Interviewer: The target is ribosomal processing cysteine protease Prp from unclassified Spirochaetota, possibly a single domain of it: MIDIRLEIRRECLYVRAQGHSLFDKKGQDLVCCAVSTLVDSWFLSSDKLGGGKCEASRKDGFFEAEVSRTEKNDLLFRSLAVSLIPFSEQYPSHIKLCMEEKNGS

The starting antibody Fv, numbered sequentially along each chain, is: VH: EVQLVESGGGLVQPGGSLRLSCATSGFTFSDHYMSWVRQPPGKALEWLGFIRSKSYGYTTEYSASVKGRFSISRDNSQSILYLQMNTLRAEDSATYYCARSLDSFGTLAYWGQGTSVTVSS VL: DIVMTQSPSSLAVSAGEKVTMSCKSSQSSLLNLYVDLFLAWYQQKPGQSPKLLIYWESFRYSGVPDRFTGSGSGTDFTLTINGVQAEDLAVYYCKQSFGSVTFGGGTKLELK

Folding the sequences together gives this model.
Amino acid sequence: MIDIRLEIRRECLYVRAQGHSLFDKKGQDLVCCAVSTLVDSWFLSSDKLGGGKCEASRKDGFFEAEVSRTEKNDLLFRSLAVSLIPFSEQYPSHIKLCMEEKNGS
Amino acid sequence: EVQLVESGGGLVQPGGSLRLSCATSGFTFSDHYMSWVRQPPGKALEWLGFIRSKSYGYTTEYSASVKGRFSISRDNSQSILYLQMNTLRAEDSATYYCARSLDSFGTLAYWGQGTSVTVSS
Amino acid sequence: DIVMTQSPSSLAVSAGEKVTMSCKSSQSSLLNLYVDLFLAWYQQKPGQSPKLLIYWESFRYSGVPDRFTGSGSGTDFTLTINGVQAEDLAVYYCKQSFGSVTFGGGTKLELK
């Protein structure tokens, strides 16, 4: 089970991804590999294209990131959500997707 | 099979209090956001609030219309959702539904049958 | 707070006709990129609980006939019933759940 949380905050856009096989280098689970690729691609795109500050941390089975609010970063964040939605529908036993607007949580 | 059954409705005087229950079965209760929604007779649906899942600390959010008067709680060991209603007014008369989200986008796929609350003197 | 405005408030059509009803969100322009992801449509038949029809703007819930379609862009959304049937007599509600959670006022569908 991969738990993905997307938050739209007043000052930043936030991602948390957490799971047993998340970012497993051996690639045992194709669904987990696809999710990891989408999240990594989103963060790299935000860093290279988004024009704002980006911060991330990574631990075993855990990824967390914040990116500044810019017009480009909001579009890239929406793109991440749109890409993850079909996976969460197709693989409900593998992916739990949560997306919320938060004011300063 | 997911089941939601509301109870505890009835007649209450203005200024009074009432607690509604929603008995749930067929899913892992603590893993899901739960909502309360009401509908006055012949009128539109009105969302009242939700309580988050275990992963998000069971925190609550409320509509402006009931914030400060209503509170949502959950008993995760018995799989029961509660709505505590205080300082009731005539405009609180409605059918009250509990609902479980399909997803994290507030998609209310599972609804109970509703319980009726009438606030009158 | 977000206001969801549905139109028309009621609508009478003949069986087999195409029906379109509208839902508009008052969400700000910066946040309108996300509104469609949180938009759902519900059907409520007389004396029944609401039932989910459409979520994420255009995805049909399991068991919903394909004559129901959701569409829209920005903050303007529509529900279309292509070939209305007698069992479609109901009130239809849109709901957005981005930030706050708000239902529209409903559109009542009647057959002539």

Designer: None of these binders has been made or tested, and all structures and binding effects are predictions.

Interviewer: How does light Y34F compare with the starting design in affinity?

Designer: It is predicted to outperform it. In CDR-L1, Tyr34 sits among the target's Ile8, Phe77, Arg78 and Met99 and hydrogen-bonds to Asp74. Phe34 gives up that bonding, keeps the other neighbours and adds Ala81, so this largely nonpolar pocket seems to prefer a plain ring. The pose also shifts: heavy Arg52 loses its salt bridge to the target's Glu100, while heavy Ser55 and Tyr56 bond to the target backbone at Pro92 and Leu97. This becomes the parent, the design that later edits build on.

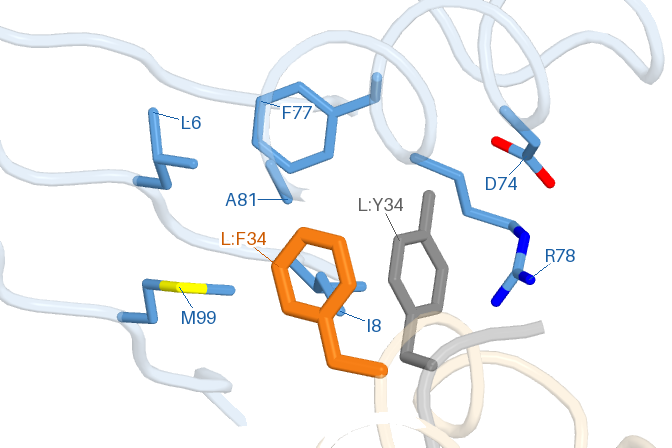
Light Y34F near target Ile8, Asp74, Phe77 and Met99, with the old side chain gray, the new one orange and target residues blue. Only one of the repeated predictions is pictured each time, with dashes for its possible hydrogen bonds; a bond that most other predictions lack is treated as absent in the text.

Interviewer: Assume light L33Q is introduced. Is binding predicted to drop?

Designer: Yes, sharply. Leu33, next door in CDR-L1, rests against the target's Ile8 and Asp74, and its backbone bonds to Arg78. Gln33 keeps that bond and adds one to Asp74, but leaves Ile8. The pose moves, breaking the backbone bonds made by heavy Ser55 and Tyr56. A polar contact seems a poor trade for the hydrophobic one.

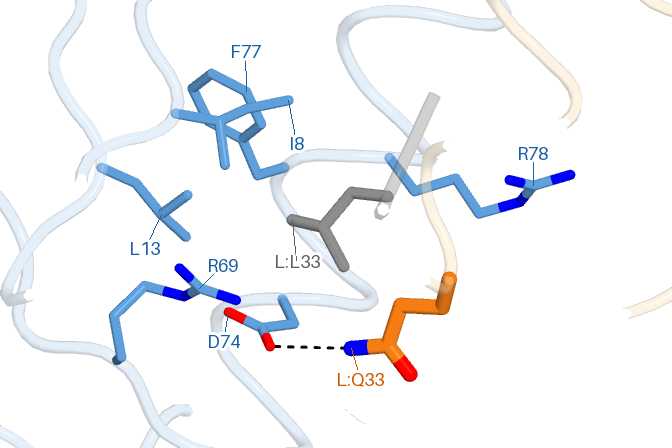
Light L33Q with target Ile8, Asp74 and Arg78.

Interviewer: What would you expect from light L30P?

Designer: Expect much weaker binding. The backbone of Leu30 hydrogen-bonds to Arg69 in a target loop, whereas Pro30 only grazes that residue. Proline restricts backbone shape and has no amide hydrogen, which may leave CDR-L1 unable to form the bond.

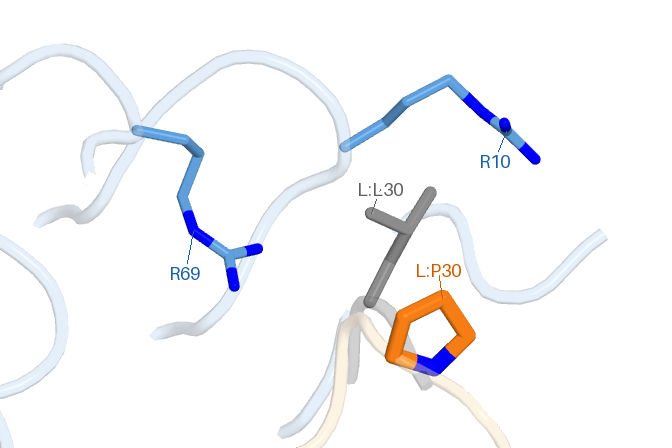
Light L30P with target Arg10 and Arg69.

Interviewer: Should heavy S55P with light L31I/L33E/L37F be avoided?

Designer: Yes, predicted binding drops steeply. No reliable pose emerges, so only the parent's contacts can guide us. There, heavy Ser55 bonds to the target's Pro92, light Leu31 lies against Ile8, Arg9, Glu101 and Asn103, and light Leu37 covers Val82 and Ile85. Light Glu33 would also bring a negative charge near the target's Asp74. Any of these changes could be responsible.

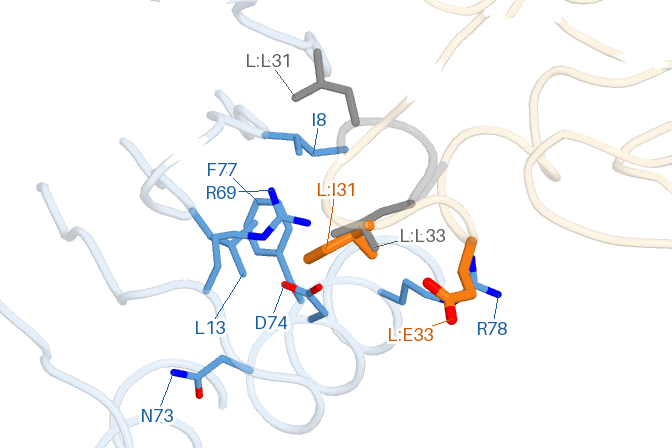
Light L31I/L33E laid onto the parent's pose, near target Ile8, Asp74 and Arg78.

Interviewer: I'm tempted to drop heavy L102N with light L33V. Would I miss a better binder?

Designer: No, predicted binding declines. Heavy position 102, in CDR-H3, goes from no steady contact to just brushing the target's Glu89. Light Val33 still reaches Ile8 and Asp74 and lies against Arg78, but loses the backbone bond to it. Light Leu31 also lets go of Ile8 and Glu101. The shorter, branched side chain may unsettle the loop, though the heavy edit could contribute.

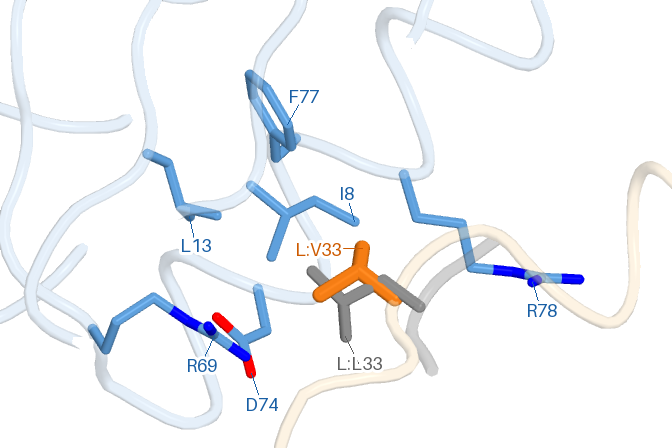
Light L33V with target Ile8, Asp74 and Arg78.

Interviewer: How does light L37V/G99R compare with the parent?

Designer: It falls far short in the prediction, with no dependable placement on the target. Valine may be too short to cover the target's Val82 and Ile85 as Leu37 does. Gly99 in CDR-L3 only skims the target's Glu101, and arginine adds considerable bulk along with its complementary charge. The effects can't be separated.

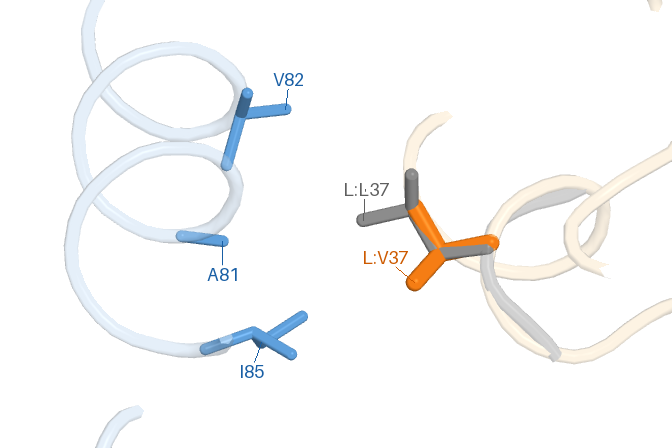
Light L37V laid onto the parent's pose, near target Ala81, Val82 and Ile85.

Interviewer: Suppose we introduce heavy S55F with light F34Y. Does predicted binding drop?

Designer: Yes, it drops. Light Tyr34 regains its bonding to the target's Asp74 and loses Ala81. Heavy Phe55, in CDR-H2, meets Asp3 instead of bonding to Pro92. The pose shifts, restoring the salt bridge to Glu100 but breaking heavy Tyr56's bond to Leu97. This fits the earlier preference for light Phe34, although Phe55 may have its own cost.

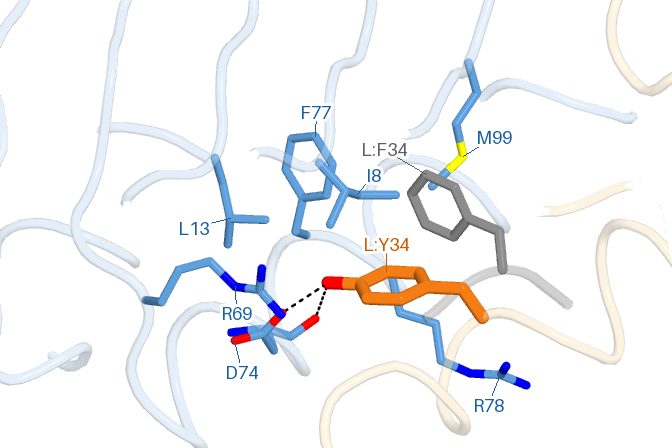
Light F34Y with target Ile8, Asp74, Phe77 and Arg78.

Interviewer: And what would you expect from light F34Y/V35I?

Designer: Weaker binding, most likely. Position 35 has no steady target contact with either side chain. Tyr34 again bonds to the target's Asp74, the pose shifts, and heavy Ser55 and Tyr56 lose their bonds to the target backbone. The recurring pattern suggests that the hydroxyl favors a less productive pose.

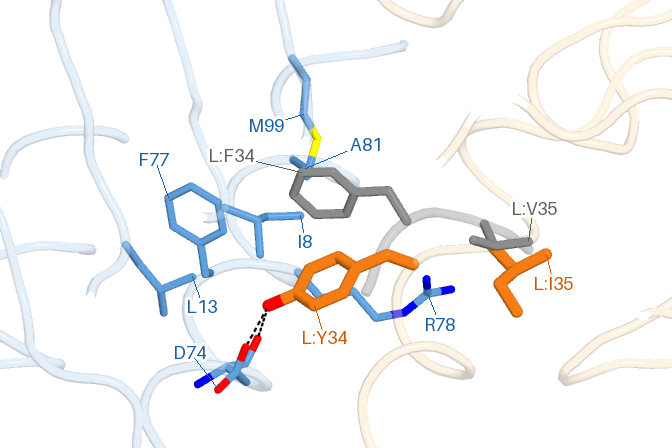
Light F34Y/V35I with target Asp74, Phe77, Ala81 and Met99.

Interviewer: Should heavy Y56L with light L30Y be avoided?

Designer: Yes, predicted binding falls heavily, and the complex has no trustworthy pose. Heavy Tyr56 lies along the target's Lys96 and bonds to the Leu97 backbone, and leucine has neither its ring nor its hydroxyl. Light Tyr30 meanwhile enlarges the residue that bonds to the target's Arg69. Either edit could matter.

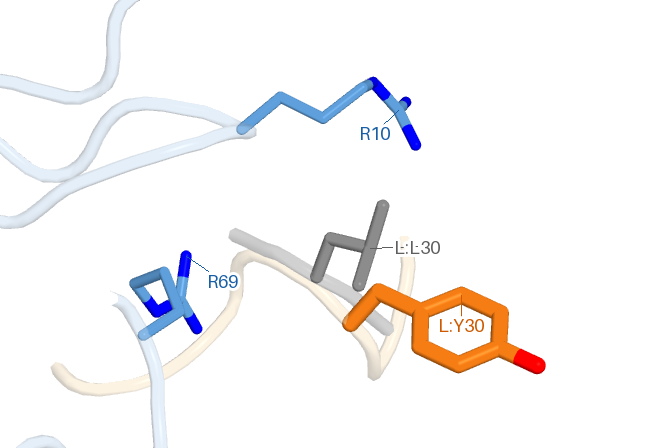
Light L30Y with target Arg10 and Arg69.

Interviewer: Would leaving out light L31P mean missing a better binder?

Designer: No, it is predicted to bind far worse, without a credible pose. Leu31 spans the target's Ile8, Arg9, Glu101 and Asn103. Proline probably both shrinks that contact surface and distorts CDR-L1.

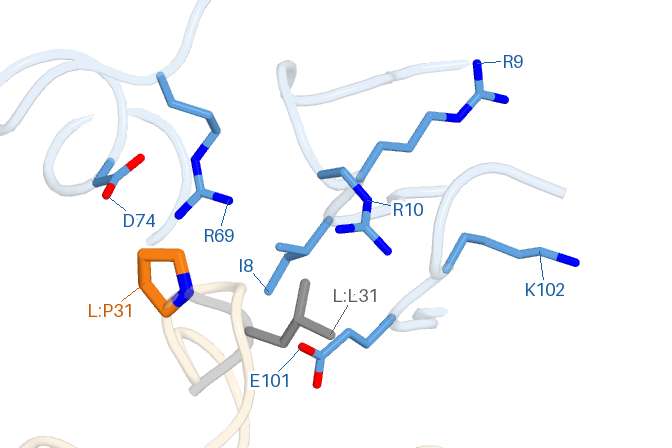
Light L31P with target Ile8, Arg9 and Glu101.

Interviewer: How does heavy L102M/F105I with light L33R/L37M compare with the parent?

Designer: Its predicted affinity falls short. Light Arg33 forms a salt bridge with the target's Asp74, but leaves Ile8 and approaches the like-charged Arg69. Light Met37 trades Val82 and Ile85 for Met99. Heavy Met102 reaches Glu89, while heavy Ile105 keeps Ile85 but loses the Leu97 contact that phenylalanine makes. The pose shifts too. The new salt bridge apparently cannot repay these combined losses.

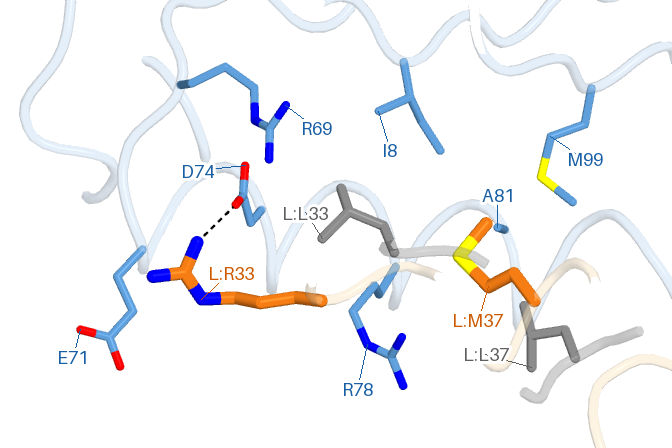
Light L33R/L37M with target Arg69, Asp74 and Met99.

Interviewer: Assume heavy S104N and light S29D go in together. Is binding predicted to drop?

Designer: No, it is predicted to rise. In CDR-H3, Ser104 hardly reaches the target's helical Glu89, whereas Asn104 hydrogen-bonds to it through its own backbone. Heavy Asp103 loses its contact with Glu89, and light position 29 has no steady contact before or after. The new bond is a plausible explanation, but neither edit is isolated. Both carry forward in the new parent.

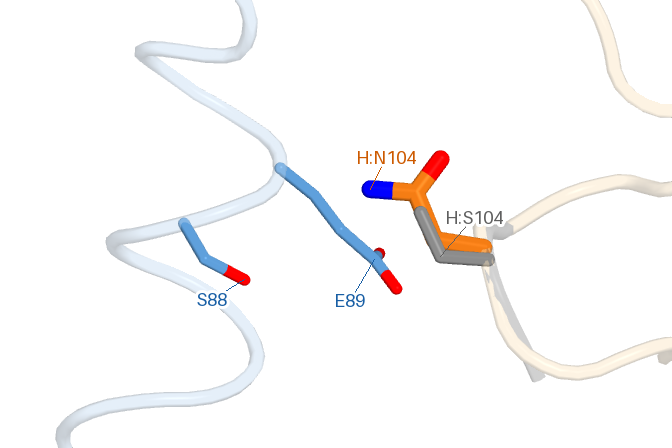
Heavy S104N with target Ser88 and Glu89.

Interviewer: What would you expect from heavy Y56D with light Q27K/L33G/L37I?

Designer: Expect far weaker binding. Heavy Asp56 swaps the target's Lys96 and Leu97 for salt bridges with Arg5 and Arg16 as the pose shifts. Light Gly33 retains only the backbone bond to Arg78, light Ile37 moves from Val82 and Ile85 to Met99, and light Lys27 loses glutamine's faint contact with Glu101. Again, added charge pairs seem not to replace the lost nonpolar contacts.

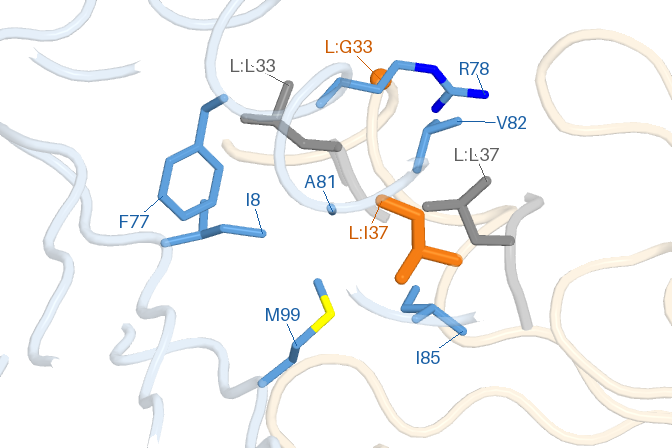
Light L33G/L37I with target Ile8, Arg78, Ile85 and Met99.

Interviewer: Should heavy D31N/Y33L/S55T/G57D be avoided?

Designer: No, it boosts predicted binding. Thr55 keeps serine's bond to the target's Pro92 backbone and now touches Met1 and Lys96. Asp57 forms a salt bridge with Lys96, where glycine had no steady contact. Heavy Asn104 also gains a further bond to Glu89. Positions 31 and 33 in CDR-H1 make no steady contact either way. The CDR-H2 edits look helpful because they add to existing contacts, but credit belongs to the whole set, which becomes the parent.

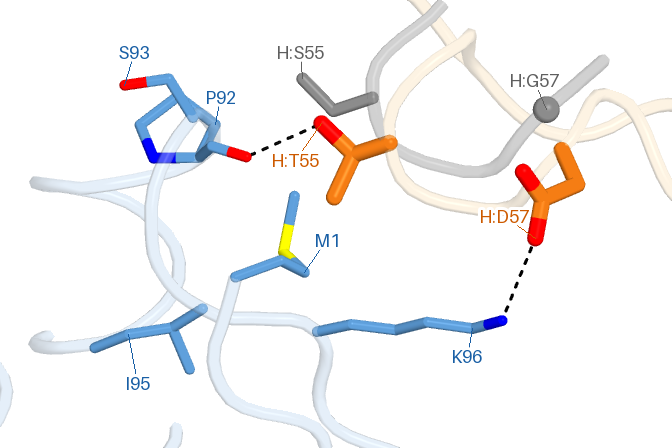
Heavy S55T/G57D with target Met1, Pro92 and Lys96.

Interviewer: I might drop heavy N104S with light L30F. Would I miss an improvement?

Designer: No, it is predicted to bind about the same, so the parent stays. Heavy Ser104 keeps the hydrogen bonding to the target's Glu89, though with less close contact. Light Phe30, like leucine, lies against Arg10 and bonds through its backbone to Arg69. Both positions seem to allow some variety while those bonds survive, so asparagine may not be essential here.

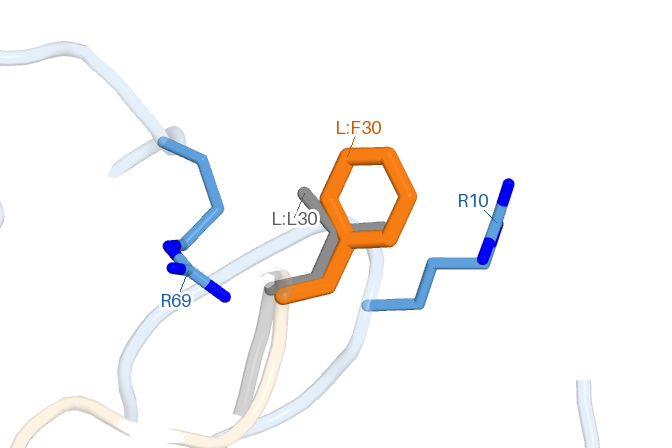
Light L30F with target Arg10 and Arg69.

Interviewer: How does light F34W compare with the parent?

Designer: It is predicted to fall short. Trp34 meets the same target residues as Phe34, namely Leu6, Ile8, Phe77, Ala81 and Met99, so its own contacts don't explain the decline. Nearby, light Phe38 loses Ile85 and light Phe98 loses Ile8, hinting that the larger ring displaces its neighbours.

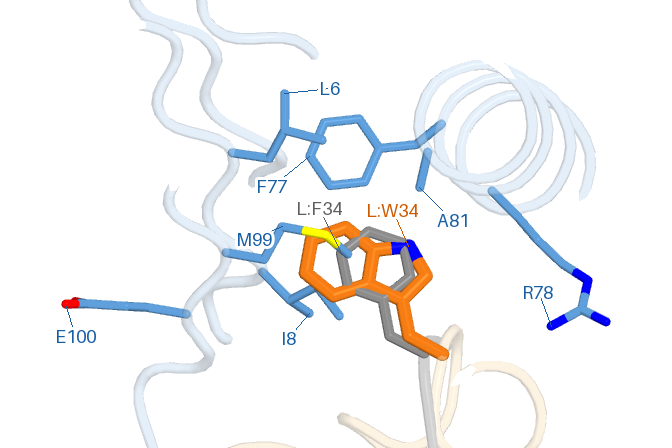
Light F34W with target Leu6, Ile8, Phe77, Ala81 and Met99.

Interviewer: Which design is best overall?

Designer: The one with heavy D31N/Y33L/S55T/G57D/S104N and light S29D/Y34F. It is predicted to bind far better than the start, with a confidently modelled interface. Its sequence is: VH: EVQLVESGGGLVQPGGSLRLSCATSGFTFSNHLMSWVRQPPGKALEWLGFIRSKTYDYTTEYSASVKGRFSISRDNSQSILYLQMNTLRAEDSATYYCARSLDNFGTLAYWGQGTSVTVSS VL: DIVMTQSPSSLAVSAGEKVTMSCKSSQSDLLNLFVDLFLAWYQQKPGQSPKLLIYWESFRYSGVPDRFTGSGSGTDFTLTINGVQAEDLAVYYCKQSFGSVTFGGGTKLELK

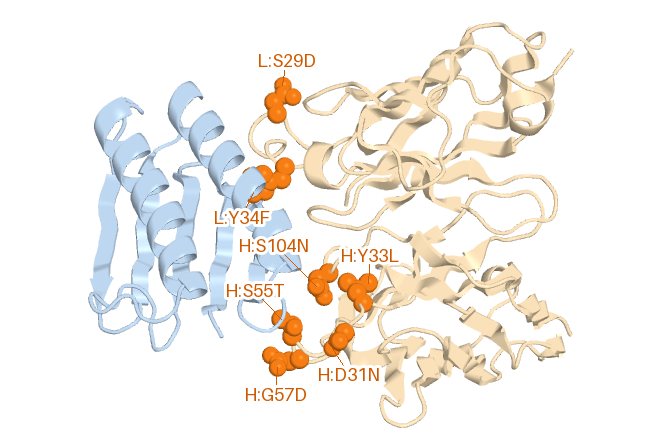
The whole final complex, with the target pale blue, the binder pale orange and side chains that differ from the start as orange spheres.

Interviewer: So what does this target want from a binder?

Designer: The predictions favor a hydrophobic CDR-L1 against the target's helix and strands. At light 34, phenylalanine suits the pocket around Ile8, Phe77 and Met99 better than tyrosine or tryptophan. They favor keeping leucine at light 31 and 33 beside Ile8, and at 37 over Val82 and Ile85, though position 37 only changes alongside other edits. Light 30 can be leucine or apparently phenylalanine, with its backbone bonded to Arg69. Light Asp36 pairs with Arg78, and light Phe38, Trp56 and Phe98 extend the nonpolar cover.

On the heavy chain, they favor a small hydroxyl side chain at 55 by the target's Pro92, tyrosine at 56 along Lys96 and Leu97, and aspartate at 57 facing Lys96. Position 104 suits a small polar residue bonded to Glu89, with Phe105 against Ile85 and Leu97.

They argue against proline at light 30 or 31, and against gaining hydrogen bonds or salt bridges at the expense of hydrophobic contacts, particularly by reaching for the target's Asp74.